# Minibinder mutants against an archaeal AAA+ ATPase domain

The target is an AAA+ ATPase domain-containing protein from Candidatus Bathyarchaeota archaeon.

Target sequence: MKAMLGEVGHFSHRFPPLLGKRSLIMGEVGSGKTRLMAELIEEAVNLGYSEKIAVIDLSPNIEVSPGKVVGAPLADYVKIDSSVKVLRPLKLRAPRLEGKSGEEVIRLAEENARAIEKVFSELLKDSKEILFVNDVSIYLHRGSLEKLLSALSRAKTCVLTGYYGNSLNDDKGSGVSSRERALMMKLAESMDNVIEMNHLKGEERCRRC

Starting binder: EIRFTVDGDPPEDFEVRVRIRLPDGRFAERTVEVTPGENTFRLDGLPEEEAERFADLFFAALRSIYGFPPER

Folding the sequences together gives this model.
């Protein structure tokens, strides 16, 4: 593959091979996970799957200080067609960034887990064949892997993104970072496809540079 | 053997790991280090259908990293 314009015809369609399978895209902050998911959603819509798709966007979009917003919501990468079912918790926190202590990080993560479980309940009322879940790792700070897997089992096809890396290790002693990492590994074991995207030598992704 | 070229000045080195589940329930996994210039990697030992799926996933990730336009 060349990094030059005009070589796009060398790539196969990326979404159809994922049909009927469980796929996880994981890696460091800024590794391209959300952009890849956004591109897959756009392709699925262009191929006519819109009415069969549900999207759960768990990425926070929080101003933690003046002019500084945390999160990578899908809306930053793609305008999702109105026929696609989009579910989002009313409010999501960034526990490791907002919490001042280990206890506060845990409380915020538990608040997230409860909000996300309400979204799982709404999803289960109106099953879709294709499910995209952005930023699933935020649920795993304090949520239940079993409940997540149960929600995923209702779709014939699912594609998830989640954080898996070392750059967000400071959890104020709460233990959410080690829990997240362990559960992301277990989630990956249940997937048919796993893509792990990381910068070498600790550098940021080109798209963020 | 798959051969591809990354042009750009300066592109960032990147690692992509792809793991797929085989029909027998086991995993096949390859890690590909992507650098500027010519790159190669091998999919020897994978059944044809699984090798194609692996390659599709890998190049999907690469396109997202380097910002290639979606396929039309």

Every structure and outcome here is a computed prediction, untested by experiment.

## 1. T5E, D56Q and F59W

Binder strand residue T5 grazes target A3. In the binder's helix, D56 grazes target S12 and P17, and F59 rests on target F11. Is this mutant a stronger binder, weaker, or unchanged?

Result: No predicted change, so the parent stays. The pose shifts, with Q56 meeting target F11 and P17 and W59 adding target L5, to no evident benefit.

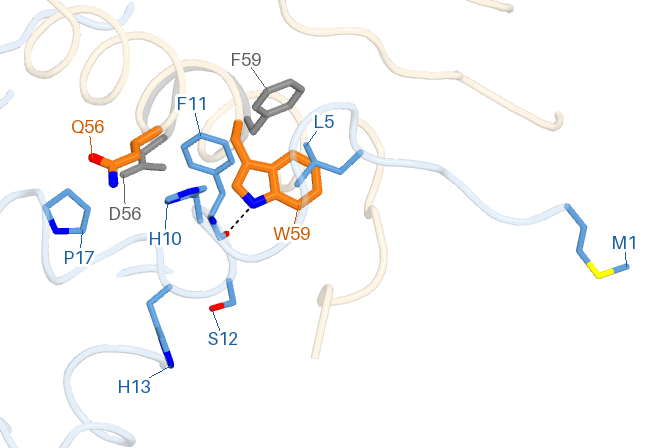
Binder F59W and D56Q near target L5, F11 and P17, with old side chains gray, new ones orange and target residues blue. Dashes in these pictures mark polar contacts in a single prediction; the text goes by what most predictions agree on, which may be fewer bonds.

## 2. D13Q, E15N and E71Y

Binder D13 (loop) and E15 (strand) touch target L200, and E15 pairs with target N198 through the backbone. Tail residue E71 has no steady partner. How do these replacements rate for binding?

Result: Neutral, most likely; the parent stays. Contact with target L200 fades, but N15 keeps the backbone pairing, which may matter more.

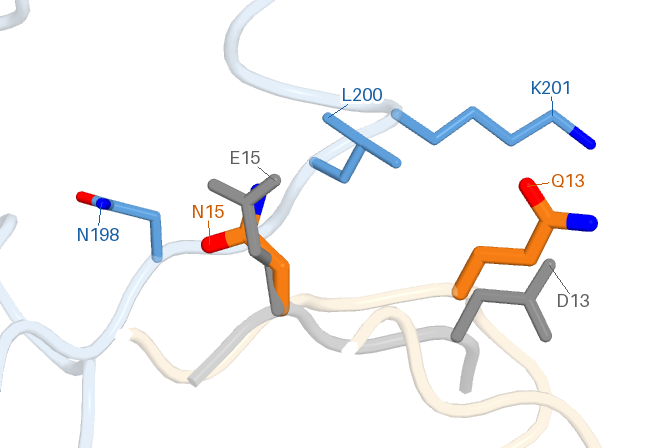
Binder E15N and D13Q beside target N198, L200 and K201.

## 3. R63W

Binder helix residue R63 lies against target F11, close to the similarly charged target R14. True or false: R63W changes binding very little.

Result: False; predicted binding improves, and this becomes the parent. In a shifted pose, W63 covers target F11, S12 and R14, and binder A60 gains a backbone hydrogen bond to target R14. Tryptophan probably helps by replacing charge repulsion with a broad aromatic face.

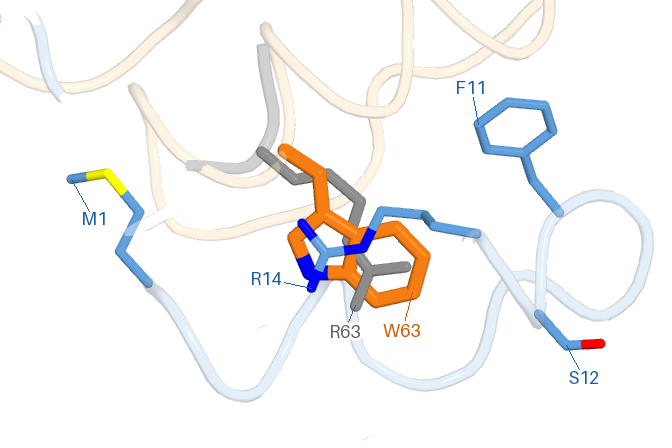
Binder R63W beside target F11, S12 and R14.

## 4. E12L, F14R and R53H

Binder loop residue E12 brushes target H199 and L200, while strand residue F14 contacts target S31 and M197 to H199. Helix residue R53 hydrogen-bonds to target D192 and N193 but sits near positive target K21. How do the replacements alter recognition?

Result: Predicted recognition improves, and all three carry forward. Binder L12 has no steady contact, and binder R14 keeps only target H199. H53 holds target N193 and adds P17. Relieving repulsion from target K21 is a plausible cause, though not isolated.

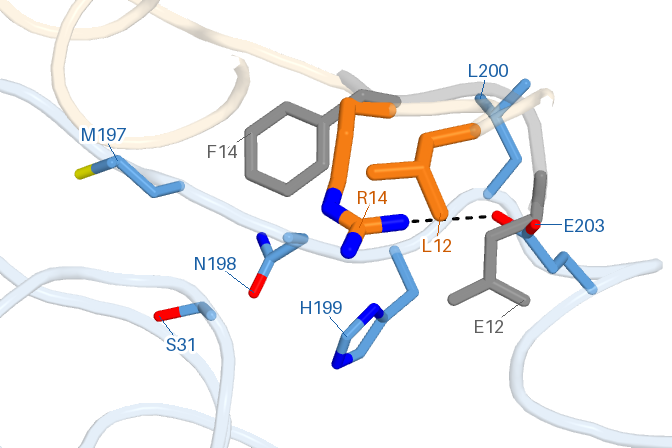
Binder F14R and E12L near target S31, M197, H199 and L200.

## 5. R21Y, E71D and R72E

Binder strand residue R21 forms a salt bridge with target D192 and hydrogen-bonds to the backbone of target E189 and M191. In the tail, E71 grazes target V8, G9 and S12, and R72 is free. What affinity change is expected?

Result: A large predicted decrease; the parent stays. Y21 still pairs with target D192 through the backbone, but arginine's other bonds vanish and the pose shifts. That loss seems likelier to matter than the tail replacements.

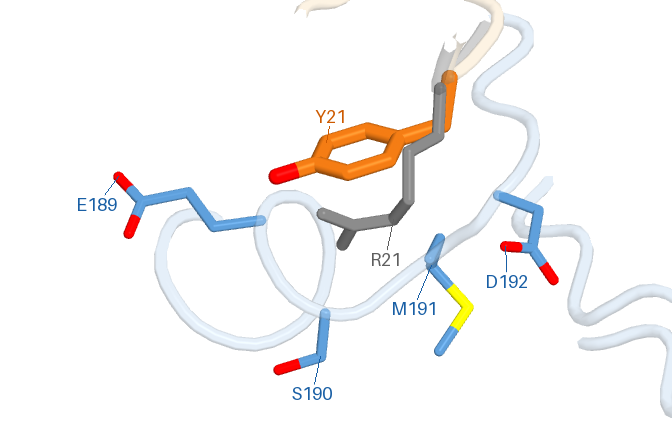
Binder R21Y beside target E189, M191 and D192.

## 6. P11N, R17N and E33H

Binder loop residue P11 has no steady partner. On the strands, R17 makes a salt bridge and backbone bond with target E196, and E33 touches target L200. Do the replacements disrupt association?

Result: No, predicted association is about the same, and the parent stays. N17 keeps the backbone bond, while H33 leaves the target. This salt bridge appears dispensable.

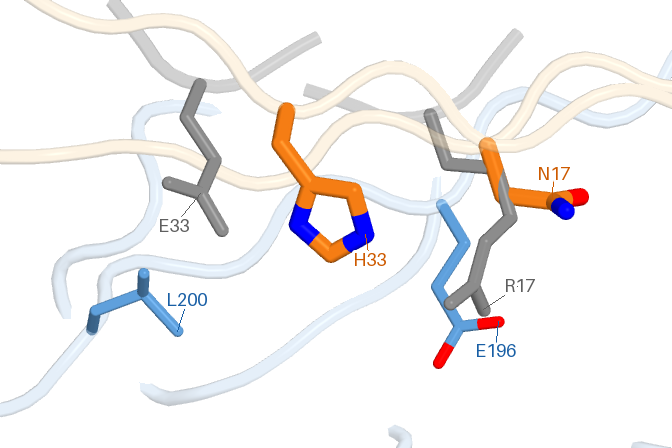
Binder R17N and E33H beside target E196 and L200.

## 7. A61H

Binder helix residue A61 nestles against target M197. Is A61H a stronger binder, weaker, or unchanged?

Result: Much weaker, by prediction, so it is dropped. H61 reaches target L36, I195 and M197, but binder S64 loses its bond to target G32. A bulky, polar ring probably fits this hydrophobic spot poorly.

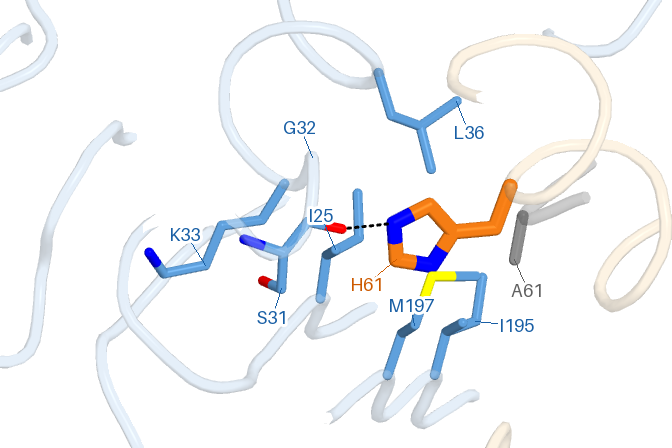
Binder A61H among target L36, I195 and M197.

## 8. L12F, S64Y and E71R

Binder helix residue S64 touches target L36 and hydrogen-bonds to the backbone of target G32 and L36. Binder L12 is free, and E71 skims the target. How do these replacements rate?

Result: Very harmful, most likely; the parent stays. R71 reaches target L5. Y64 meets target R14, L36 and E39 but loses serine's bonds, and neighbouring binder A60 and A61 lose interactions too. Tyrosine may wedge the helix away.

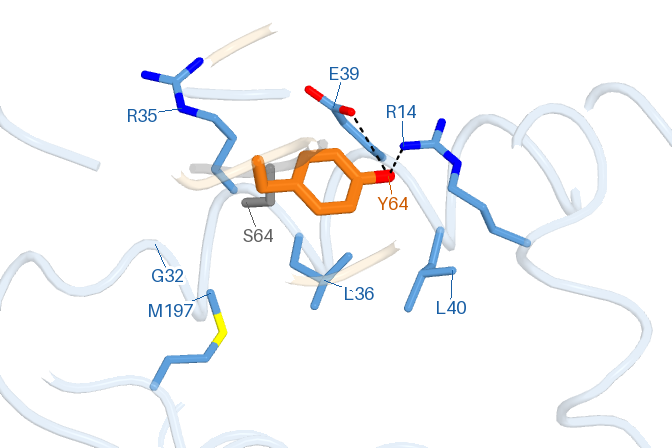
Binder S64Y near target R14, G32, L36 and E39.

## 9. V6N, E15F and A60P

Binder strand residue V6 has no steady contact, E15 pairs with target N198, and helix residue A60 touches and backbone-bonds to target R14. True or false: these replacements change binding very little.

Result: False; predicted binding deteriorates, and the parent stays. F15 spreads over target E196 and N198 to L200, but P60 loses the backbone bond. Proline tends to distort helices, making it the likeliest cause.

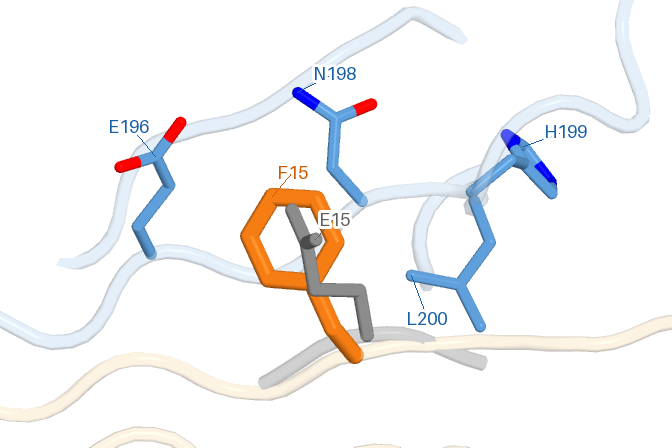
Binder E15F beside target E196, N198, H199 and L200.

## 10. R14Y, P70L and E71A

Binder strand residue R14 leans on target H199, while tail residues P70 and E71 make at most fleeting contact. How do the replacements alter recognition?

Result: Predicted recognition is unchanged, so the parent stays. Y14 hydrogen-bonds to the backbone of target S31 and lies along M197 to H199. These added contacts bring no net gain, for unclear reasons.

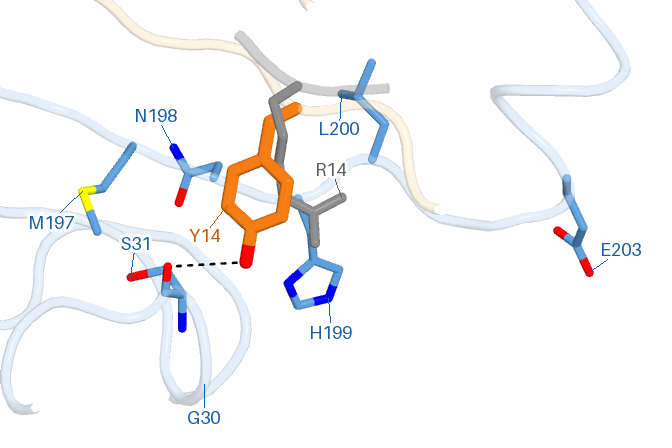
Binder R14Y beside target S31, M197, N198 and H199.

## 11. R3K

Binder strand residue R3 only brushes target K2. What affinity change is expected?

Result: None to speak of is predicted, and the parent stays. K3 has no steady partner, as might be expected of a peripheral position.

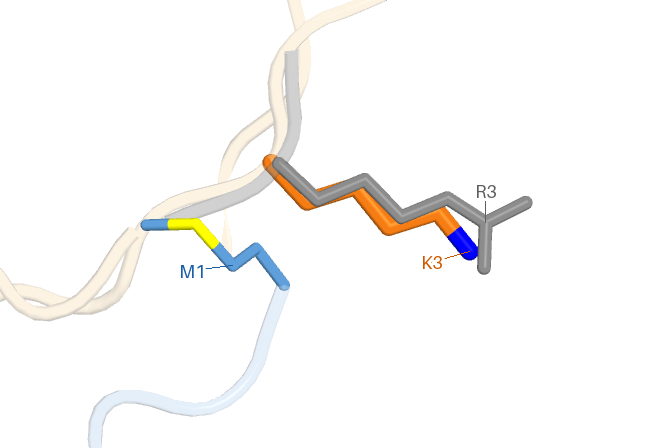
Binder R3K near target M1.

## 12. I2L, R17N and W63L

Binder strand residue I2 touches target M1, R17 forms its salt bridge with target E196, and helix residue W63 covers target F11, S12 and R14. Do the replacements disrupt association?

Result: Yes, predicted association weakens; the parent stays. L2 retains target M1, N17 loses the salt bridge, and L63 reaches only target R14. Since mutant 6 tolerates R17N, losing tryptophan's broad ring is the probable cause.

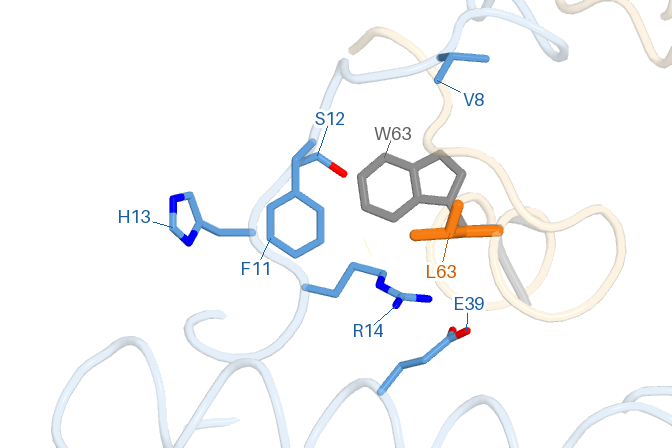
Binder W63L near target F11, S12 and R14.

## 13. R14I, A60F and R72D

Binder R14 rests on target H199, helix residue A60 sits against target R14, and binder R72 is free. Is this mutant a stronger binder, weaker, or unchanged?

Result: Much weaker, by prediction; the parent stays. The pose shifts, and I14 only skims the target. F60 reaches target L36 but loses the backbone bond to target R14, suggesting crowding, though I14 may share the blame.

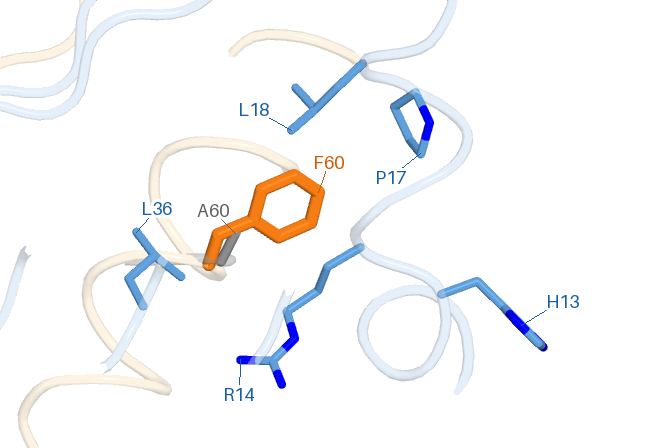
Binder A60F near target R14, P17, L18 and L36.

## 14. R14L, R19K and L57R

On the binder's strand, R14 touches target H199, and R19 pairs with target V194 and hydrogen-bonds to the backbone of target A188. Helix residue L57 lies on target N193 and I195. How do these replacements rate?

Result: Very harmful, most likely; the parent stays. L14 makes little contact, K19 loses target A188, and R57 sits beside positive target K21. The pose shifts, breaking binder R21's salt bridge. Repulsion and lost anchoring may both contribute.

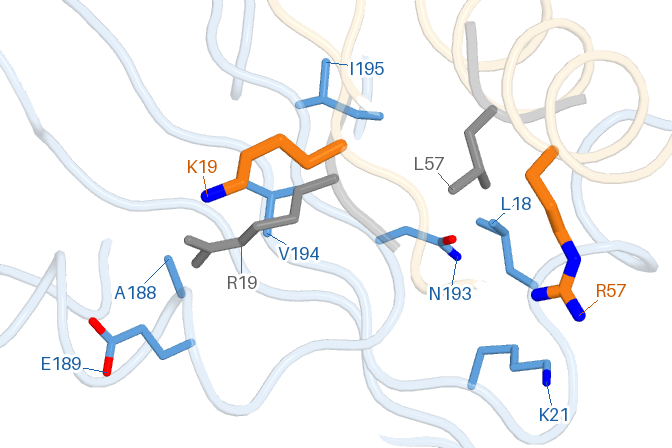
Binder R19K and L57R near target K21, A188, N193 and I195.

## 15. R14Y, E15S and A60G

Binder R14 touches target H199, E15 pairs with target N198, and helix residue A60 touches and backbone-bonds to target R14. True or false: these replacements change binding very little.

Result: False; predicted binding improves, and all three are kept. Y14 bonds to target S31, S15 keeps its pairing and touches target L200, and G60 retains its backbone bond. Binder S64 now hydrogen-bonds to target E39. R14Y brings no gain in mutant 10, so the smaller S15 or G60 may ease the fit, alone or together with tyrosine.

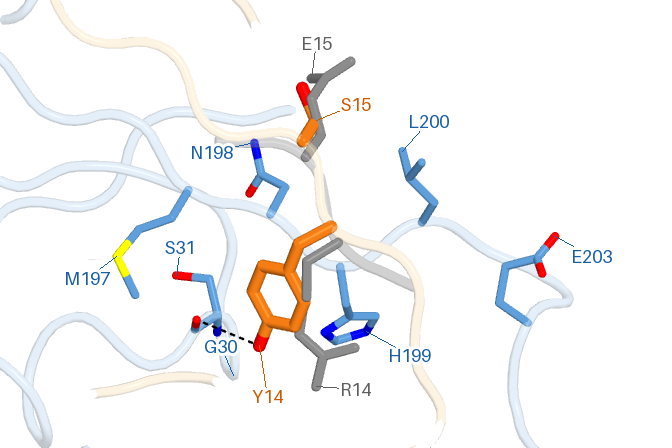
Binder R14Y and E15S beside target S31 and M197 to L200.

## What the target wants

Mutant 15 is the best design, predicted to bind far better than the start. It carries E12L, F14Y, E15S, R53H, A60G and R63W.

Final binder: EIRFTVDGDPPLDYSVRVRIRLPDGRFAERTVEVTPGENTFRLDGLPEEEAEHFADLFFGALWSIYGFPPER

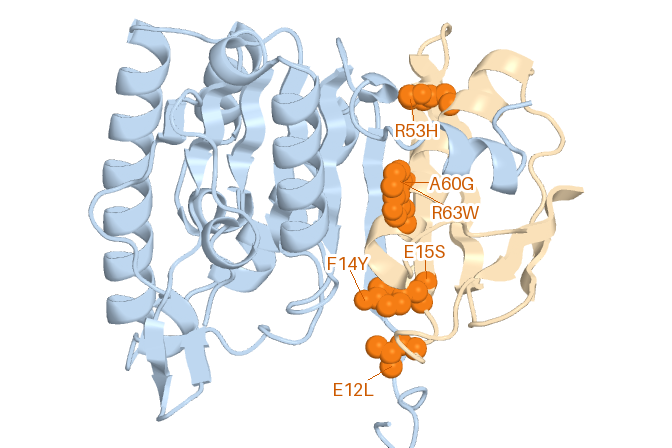
The final complex, with the target pale blue, the binder pale orange and side chains that differ from the start as orange spheres.

The predictions favor a binder strand whose residues 13 to 21 pair, backbone to backbone, with target L200 to D192. Arginine is preferred at binder 21, for target D192 and the nearby backbone, and possibly at 19. Binder 15 and 17 tolerate small polar side chains. Tyrosine suits binder 14, where isoleucine and leucine appear only in much poorer mutants.

On the binder's helix, the predictions favor tryptophan at 63 against target S12 and R14, histidine at 53, leucine at 57, and small residues at 60, 61 and 64. They argue against bulk at those small positions, proline at 60, and positive charge near target R14 or K21. Only R63W and A61H show an effect in isolation, so the other preferences are inferred from combined replacements.